# Mutating a nanobody against a DsrE family protein

The target, a DsrE family protein: MKKNHLYILWTNDNPLTAEHMVMMYSKNALLRNWWDEVTVIIWGATSKLVAENDNIQQLIKEGEESGVKFSGCLACANNLGTTEKLMELGIELKLWGEPLTELIKNKENILTV

The starting nanobody (VHH): EVQLVESGGGLVQPGGSLTLSCAASGFTVSTHAMAWYRQAPGKKRELVAFIETGGSTLYMDSVKGRFTISRDNAKNSVYLQMNSLRAEDTAVYYCAANLRALRSLSWGQGTLVTVSS

Co-folded model of the target and the binder:
Amino acid sequence: MKKNHLYILWTNDNPLTAEHMVMMYSKNALLRNWWDEVTVIIWGATSKLVAENDNIQQLIKEGEESGVKFSGCLACANNLGTTEKLMELGIELKLWGEPLTELIKNKENILTV
Amino acid sequence: EVQLVESGGGLVQPGGSLTLSCAASGFTVSTHAMAWYRQAPGKKRELVAFIETGGSTLYMDSVKGRFTISRDNAKNSVYLQMNSLRAEDTAVYYCAANLRALRSLSWGQGTLVTVSS
Repeated sequence: MKKNHLYILWTNDNPLTAEHMVMMYSKNALLRNWWDEVTVIIWGATSKLVAENDNIQQLIKEGEESGVKFSGCLACANNLGTTEKLMELGIELKLWGEPLTELIKNKENILTV
Repeated sequence: EVQLVESGGGLVQPGGSLTLSCAASGFTVSTHAMAWYRQAPGKKRELVAFIETGGSTLYMDSVKGRFTISRDNAKNSVYLQMNSLRAEDTAVYYCAANLRALRSLSWGQGTLVTVSS
């Protein structure tokens, strides 16, 4: 059985990497049918990047319009004070520790950036 | 139309208990992340408790062990049980829902909790 869901664990907060790799690949992967689903996991420094950078917020909106799913780590966002802003942007927040562990143990398709 | 209506606030003595309720309409609480925030006079609004769709919870450190967020799917409602209340818990408490499909955070009107002897 083929699994066609990609999870991008997005931790690198360089705005060039965000725009030219994470947003570009995630959107194109769906538009070109390379993956059936793409979930970008916002964890670590990227929680602040997303909360504070207007250009990145616009790119996320465009990715969502193309079907990319964005989900942030709730515990991380709470520690960094970004929970309200991320939810105002429509981004899911959940406790990602156990779900990520299950993805890894199940050998799901995880790309770390 | 999405609505969140908080109730249950009031005046309580330090060490007392109070239960806040948030009745939701226009969406299903079981399929959305729900939160309680509070705002004390002159302070920024802060997250108090969060319950994700799967039922996992997170609390701010100062309320952990004293406050419990829960939901009742049959009543489409969210609760905040507040025990061992302290003067610093005095604030307006807001229920909030992460309405991801609308790319928005929906808020209730707030309910005032005053902890005073």

The site combines helical residues of the target (K61 and E64; L74, A75 and N78; T83, E84, M87 and E88) with a loop running from G90 to L95. Numbering is sequential along each chain and follows no antibody scheme. Nothing here is measured in a lab: the structures and the effect of each mutation are all computed predictions.

At the start, the nanobody surrounds target M87 with Y37, F50, N98 and L105. Its R45, R100 and R103 form salt bridges to target E84, E92 and E64, respectively. Each step mutates the template, meaning the best nanobody so far.

Step 1. E52D shortens a CDR2 glutamate that lies against target K94 and hydrogen-bonds to the backbone of L95. Predicted affinity rises, and D52 enters the template. The aspartate keeps both contacts, while binder S56 gains contact with target L95 and binder R103 with target K61; binder L58 loses target A75. A shorter acid may make the same hydrogen bond with CDR2 sitting closer to the target loop.

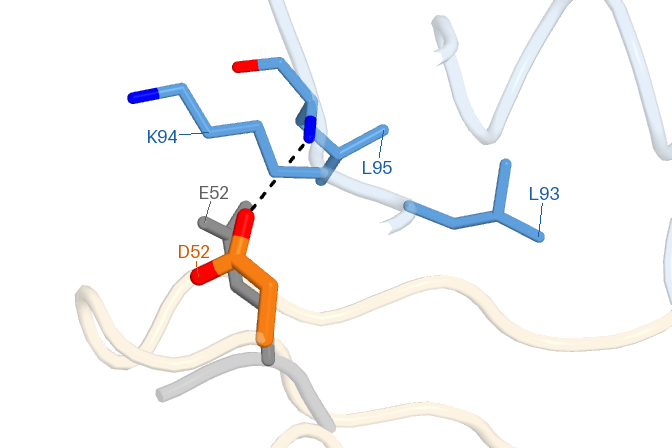
E52D beside target L93, K94 and L95, with the old side chain gray, the new one orange and target residues blue. Only one of the repeated predictions is pictured each time, with dashes for its possible hydrogen bonds; the description keeps to bonds found in a majority of the models.

Step 2. N98T replaces a CDR3 asparagine that touches target M87 and hydrogen-bonds to the backbone of I91. Predicted binding is stronger, so T98 is kept. Threonine gives up the hydrogen bond and rests against M87, G90 and I91. Binder L58 regains target A75, and binder R100 keeps its salt bridge to target E92 but no longer packs against it. A compact, partly nonpolar side chain apparently suits this spot better than the amide.

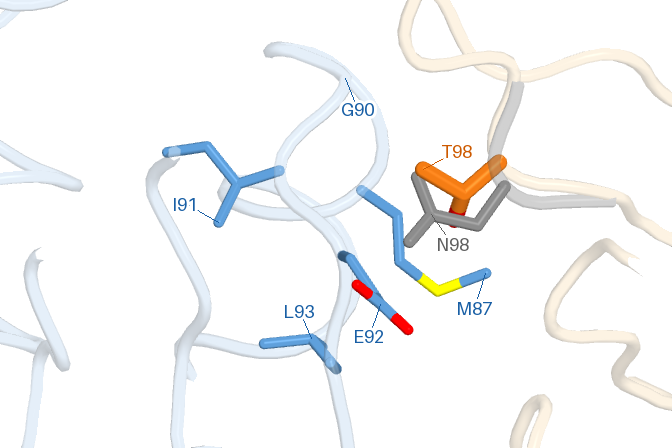
N98T with target M87, G90, I91, E92 and L93.

Step 3. T57K puts a long, positive side chain in place of a CDR2 threonine that only grazes target L95. Predicted affinity is about the same, and the template keeps T57. The lysine is just as marginal a neighbour of L95, probably because this position contributes little to the interface.

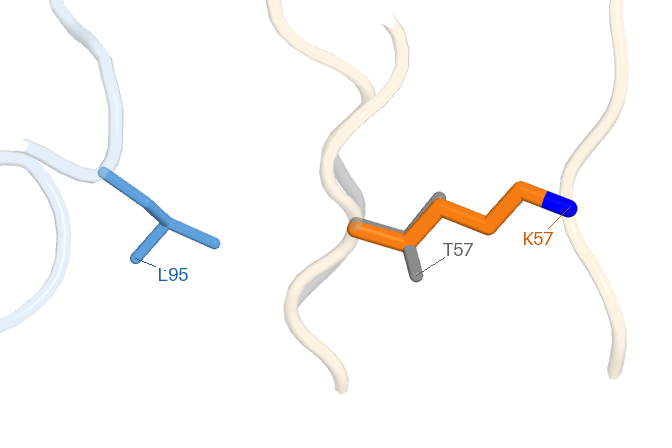
T57K near target L95.

Step 4. R103A truncates the CDR3 arginine that lies along target K61 and forms a salt bridge with E64. Predicted affinity falls sharply, and R103 stays. The variant cannot be placed on the target with confidence, so its contacts are unknown. Alanine has neither the reach nor the charge to pair with E64, which suggests that the arginine anchors this end of the site.

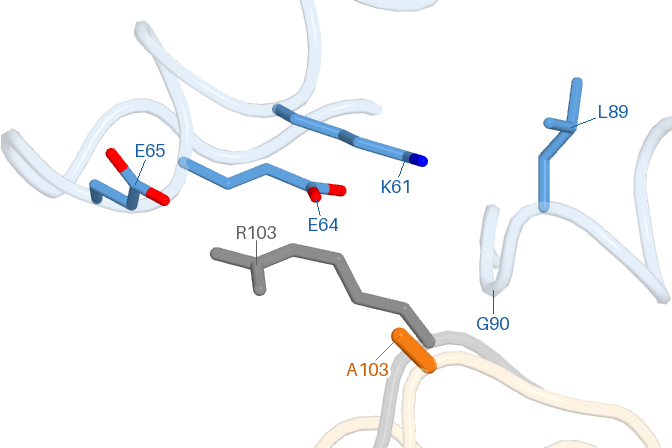
R103A with target K61, E64, E65, L89 and G90.

Step 5. L105H exchanges a CDR3 leucine resting on target M87 and E88 for histidine. Predicted binding is much weaker, and the mutation is dropped. Histidine still touches both residues, so the contacts alone do not explain the loss. Its rigid, polar ring may fit poorly against the methionine.

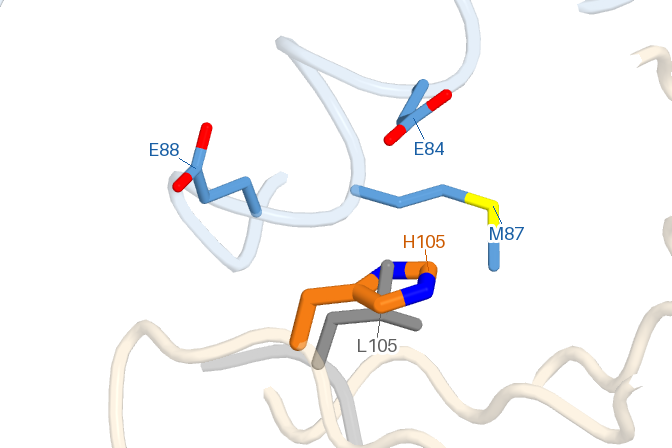
L105H beside target E84, M87 and E88.

Step 6. L105R places an arginine at the same position, where leucine meets target M87 and E88. The fall in predicted affinity is large, and the template is unchanged. No reliable bound arrangement emerges. Although target E84 and E88 offer negative charge nearby, the histidine and arginine results together suggest little tolerance for a bulky polar group here.

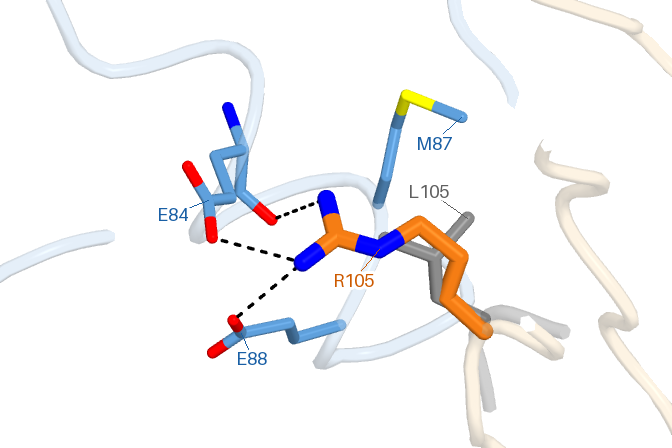
L105R beside target E84, M87 and E88.

Step 7. T98E swaps the threonine lying against target M87, G90 and I91 for glutamate. Predicted binding weakens greatly, so T98 remains. The modelled complex is too uncertain to read. A plausible cause is that a longer, charged side chain would have to shed water beside the methionine and the loop backbone, with acidic target E92 close by.

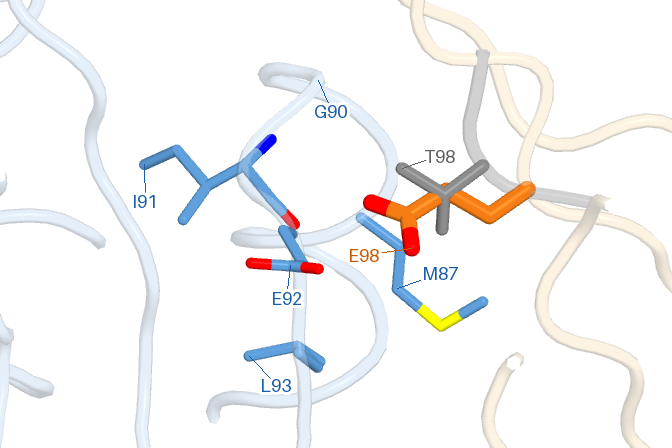
T98E with target M87, G90, I91, E92 and L93.

Step 8. L58I changes the shape of a CDR2 leucine that sits on target L74, A75 and N78. Predicted affinity drops steeply, and L58 is retained. The variant has no dependable placement on the target. Since the two residues match in size and are both hydrophobic, the likely issue is geometry: isoleucine branches next to the backbone and may not lie against this helix as leucine does.

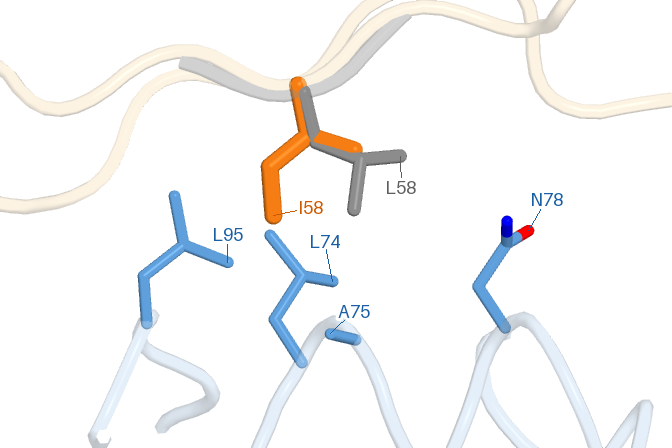
L58I, with the variant laid onto the earlier design's pose, beside target L74, A75, N78 and L95.

Step 9. D52S/R103K/L105I alters three contact residues at once. On the target, D52 engages K94 and the L95 backbone, R103 meets K61 and E64, and L105 touches M87 and E88. Predicted binding is far weaker, and none of the three is kept. There is no trustworthy complex to inspect. Removing the acid, shortening the base and moving the branch point could each contribute, but their effects cannot be separated.

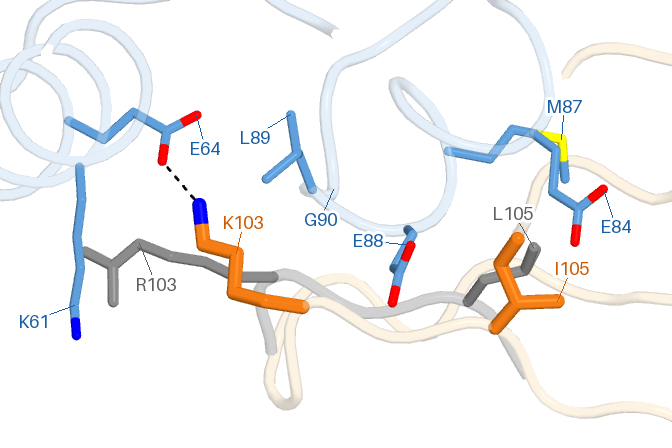
R103K and L105I with target K61, E64, E84, M87, E88, L89 and G90.

Step 10. T57I makes the threonine at the fringe of target L95 hydrophobic. Predicted affinity hardly moves, and T57 stays. Isoleucine also only brushes L95, and binder L58 loses its contact with target A75. With threonine, lysine and isoleucine performing alike, this position seems largely indifferent to side-chain chemistry.

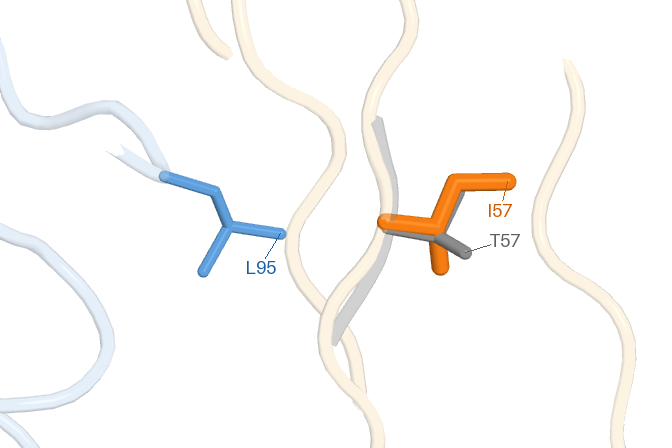
T57I near target L95.

Step 11. T53N/S56I/R100K changes residues in CDR2 and CDR3. In the template, T53 hydrogen-bonds to target E92, S56 rests on target L95, and R100 both pairs with E92 and hydrogen-bonds to the backbone of target F70. Predicted affinity falls a long way, and the set is discarded. N53 and I56 make no consistent target contact, and K100 merely skims target E64 and G90. Binder D52 loses both its contacts and L58 loses target A75, although binder A35, Y37 and L47 gain contacts at target M87 and T83. Release of the target loop probably explains the loss, but no single mutation can be blamed.

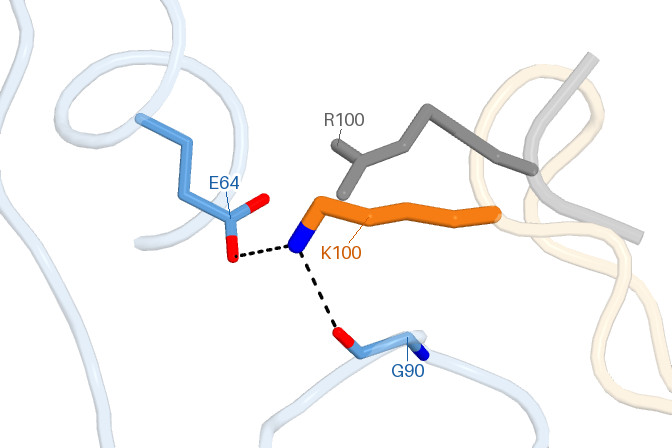
R100K near target E64 and G90, with the old binder laid onto the new pose.

Step 12. F50K replaces the CDR2 aromatic ring that covers target L74, M87 and L93 in the template. Predicted binding is weaker, so F50 stays. Lysine touches only M87, and the nanobody shifts. Binder A35 and Y37 gain contacts with target M87 and T83, respectively, while D52 and T53 lose their hold on the target loop. The ring likely fills a hydrophobic patch that a slender, charged chain cannot, and so helps position CDR2.

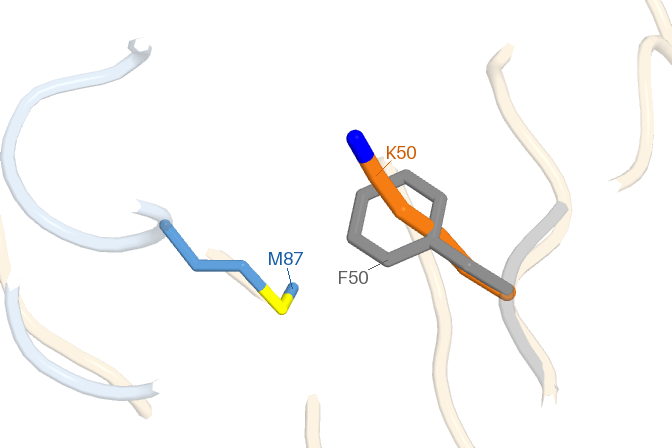
F50K beside target M87, with the old binder laid onto the new pose.

Step 13. L105A trims the leucine on target M87 and E88 to a methyl group. Predicted affinity rises, and A105 joins the template. Alanine still touches both residues, and contacts appear elsewhere: binder A35 meets target M87, Y37 hydrogen-bonds to the backbone of target E84, and L47 lies against target T83. Less bulk seems to let the nanobody settle onto this helix, which would also fit the losses with histidine and arginine.

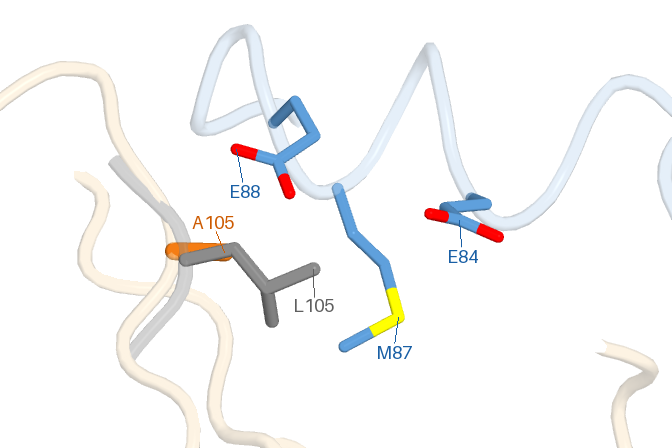
L105A beside target E84, M87 and E88.

Step 14. L99I alters a CDR3 leucine that has only glancing contact with target G90. Predicted binding is essentially unchanged, and the template keeps L99. Isoleucine is equally peripheral, which probably explains why the swap is tolerated here and not at position 58. A backbone hydrogen bond appears between binder A105 and target M87, without evident benefit.

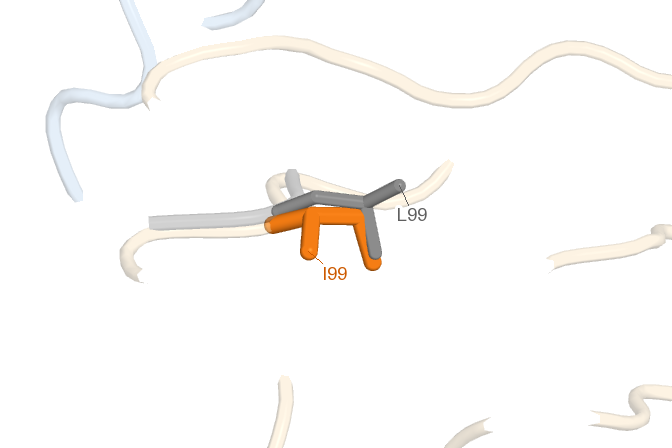
L99I, with no target residue close enough to be drawn.

Step 15. S56G/A101E/L102Q removes the serine side chain resting on target L95 and changes two CDR3 residues that lack consistent target contact. Predicted binding strengthens, and all three are carried forward. G56 only grazes L95, and E101 and Q102 make no stable contact either, so the contacts do not explain the gain. Glycine may ease the CDR2 turn, or polar residues may suit an exposed stretch of CDR3, but no mutation can be credited alone.

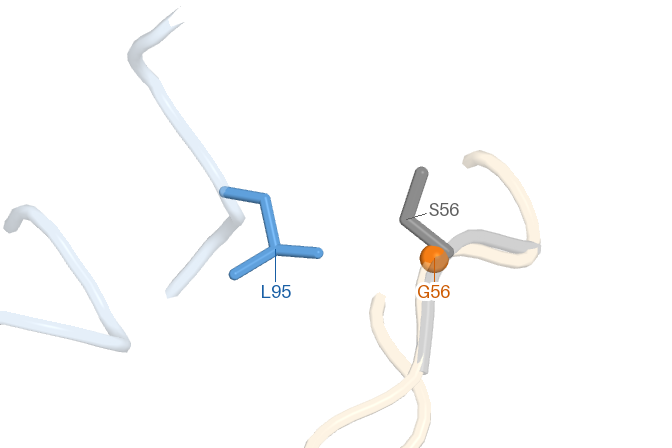
S56G near target L95.

Step 16. D52E restores the original glutamate where aspartate touches target K94 and hydrogen-bonds to the L95 backbone. Predicted affinity stays about level, and D52 remains. Glutamate makes the same contacts. The advantage of aspartate in step 1 therefore seems to depend on the surrounding sequence, which has since changed at nearby position 56 and in CDR3.

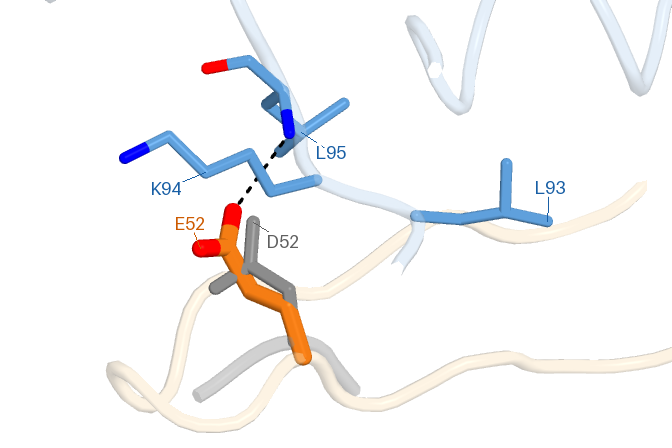
D52E beside target L93, K94 and L95.

Step 17. A105L returns leucine to the position where alanine meets target M87 and E88. Predicted affinity falls, and the template keeps A105. Leucine touches the same pair, but binder A35 loses target M87, and Y37 loses its hydrogen bonds to target T83 and the E84 backbone. This largely mirrors step 13 and supports the idea that a small residue here lets its neighbours approach the helix.

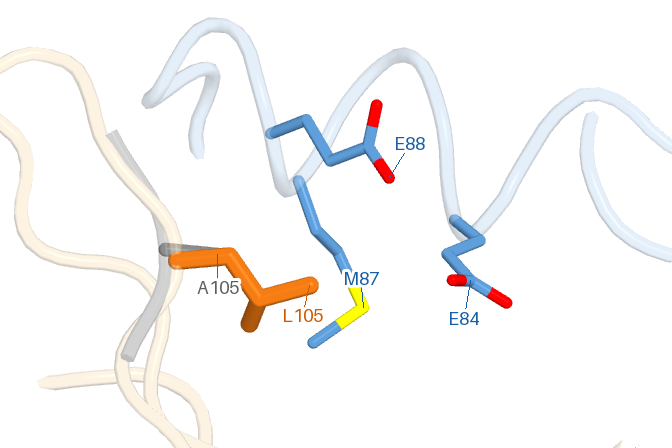
A105L beside target E84, M87 and E88.

The best design is the template from step 15, carrying E52D/S56G/N98T/A101E/L102Q/L105A. Its predicted binding is much stronger than that of the starting nanobody, and its interface is modelled with confidence.

Its sequence: EVQLVESGGGLVQPGGSLTLSCAASGFTVSTHAMAWYRQAPGKKRELVAFIDTGGGTLYMDSVKGRFTISRDNAKNSVYLQMNSLRAEDTAVYYCAATLREQRSASWGQGTLVTVSS

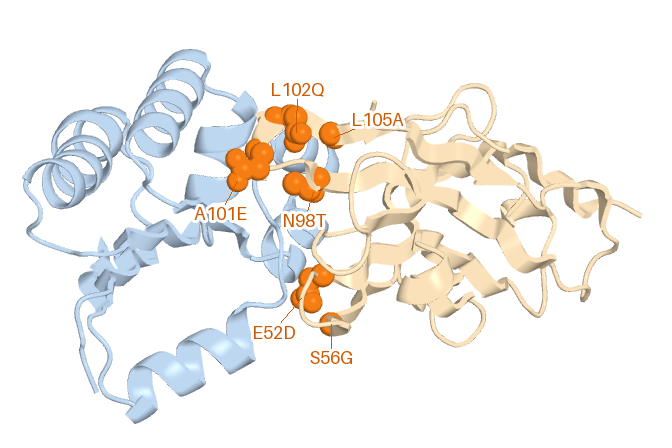
The whole final complex, with the target pale blue, the binder pale orange and side chains that differ from the start as orange spheres.

The predictions favor a close, mostly nonpolar fit around target M87. On the binder, that means an aromatic F50 spanning target L74, M87 and L93, a compact threonine at 98 beside target G90, and a small alanine at 105. With that alanine, binder A35 reaches M87 and Y37 hydrogen-bonds to target T83 and E84. Framework R45, L47 and W107 also contact this helix, though these positions, like 35 and 37, are untested by mutation.

Around that centre, the predictions favor arginine at 103 for target K61 and E64, and leucine at 58 for target L74, A75 and N78. The target loop is held by binder T53 at E92 and by an acid at 52, of either length in the final sequence, at K94 and L95. Binder positions 57 and 99 tolerate the substitutions tried, and G56, E101 and Q102 are favored as a set. The changes to avoid are bulk at 105, especially polar bulk, a charged residue such as glutamate at 98 or lysine at 50, truncation of R103, and even the seemingly conservative isoleucine at 58.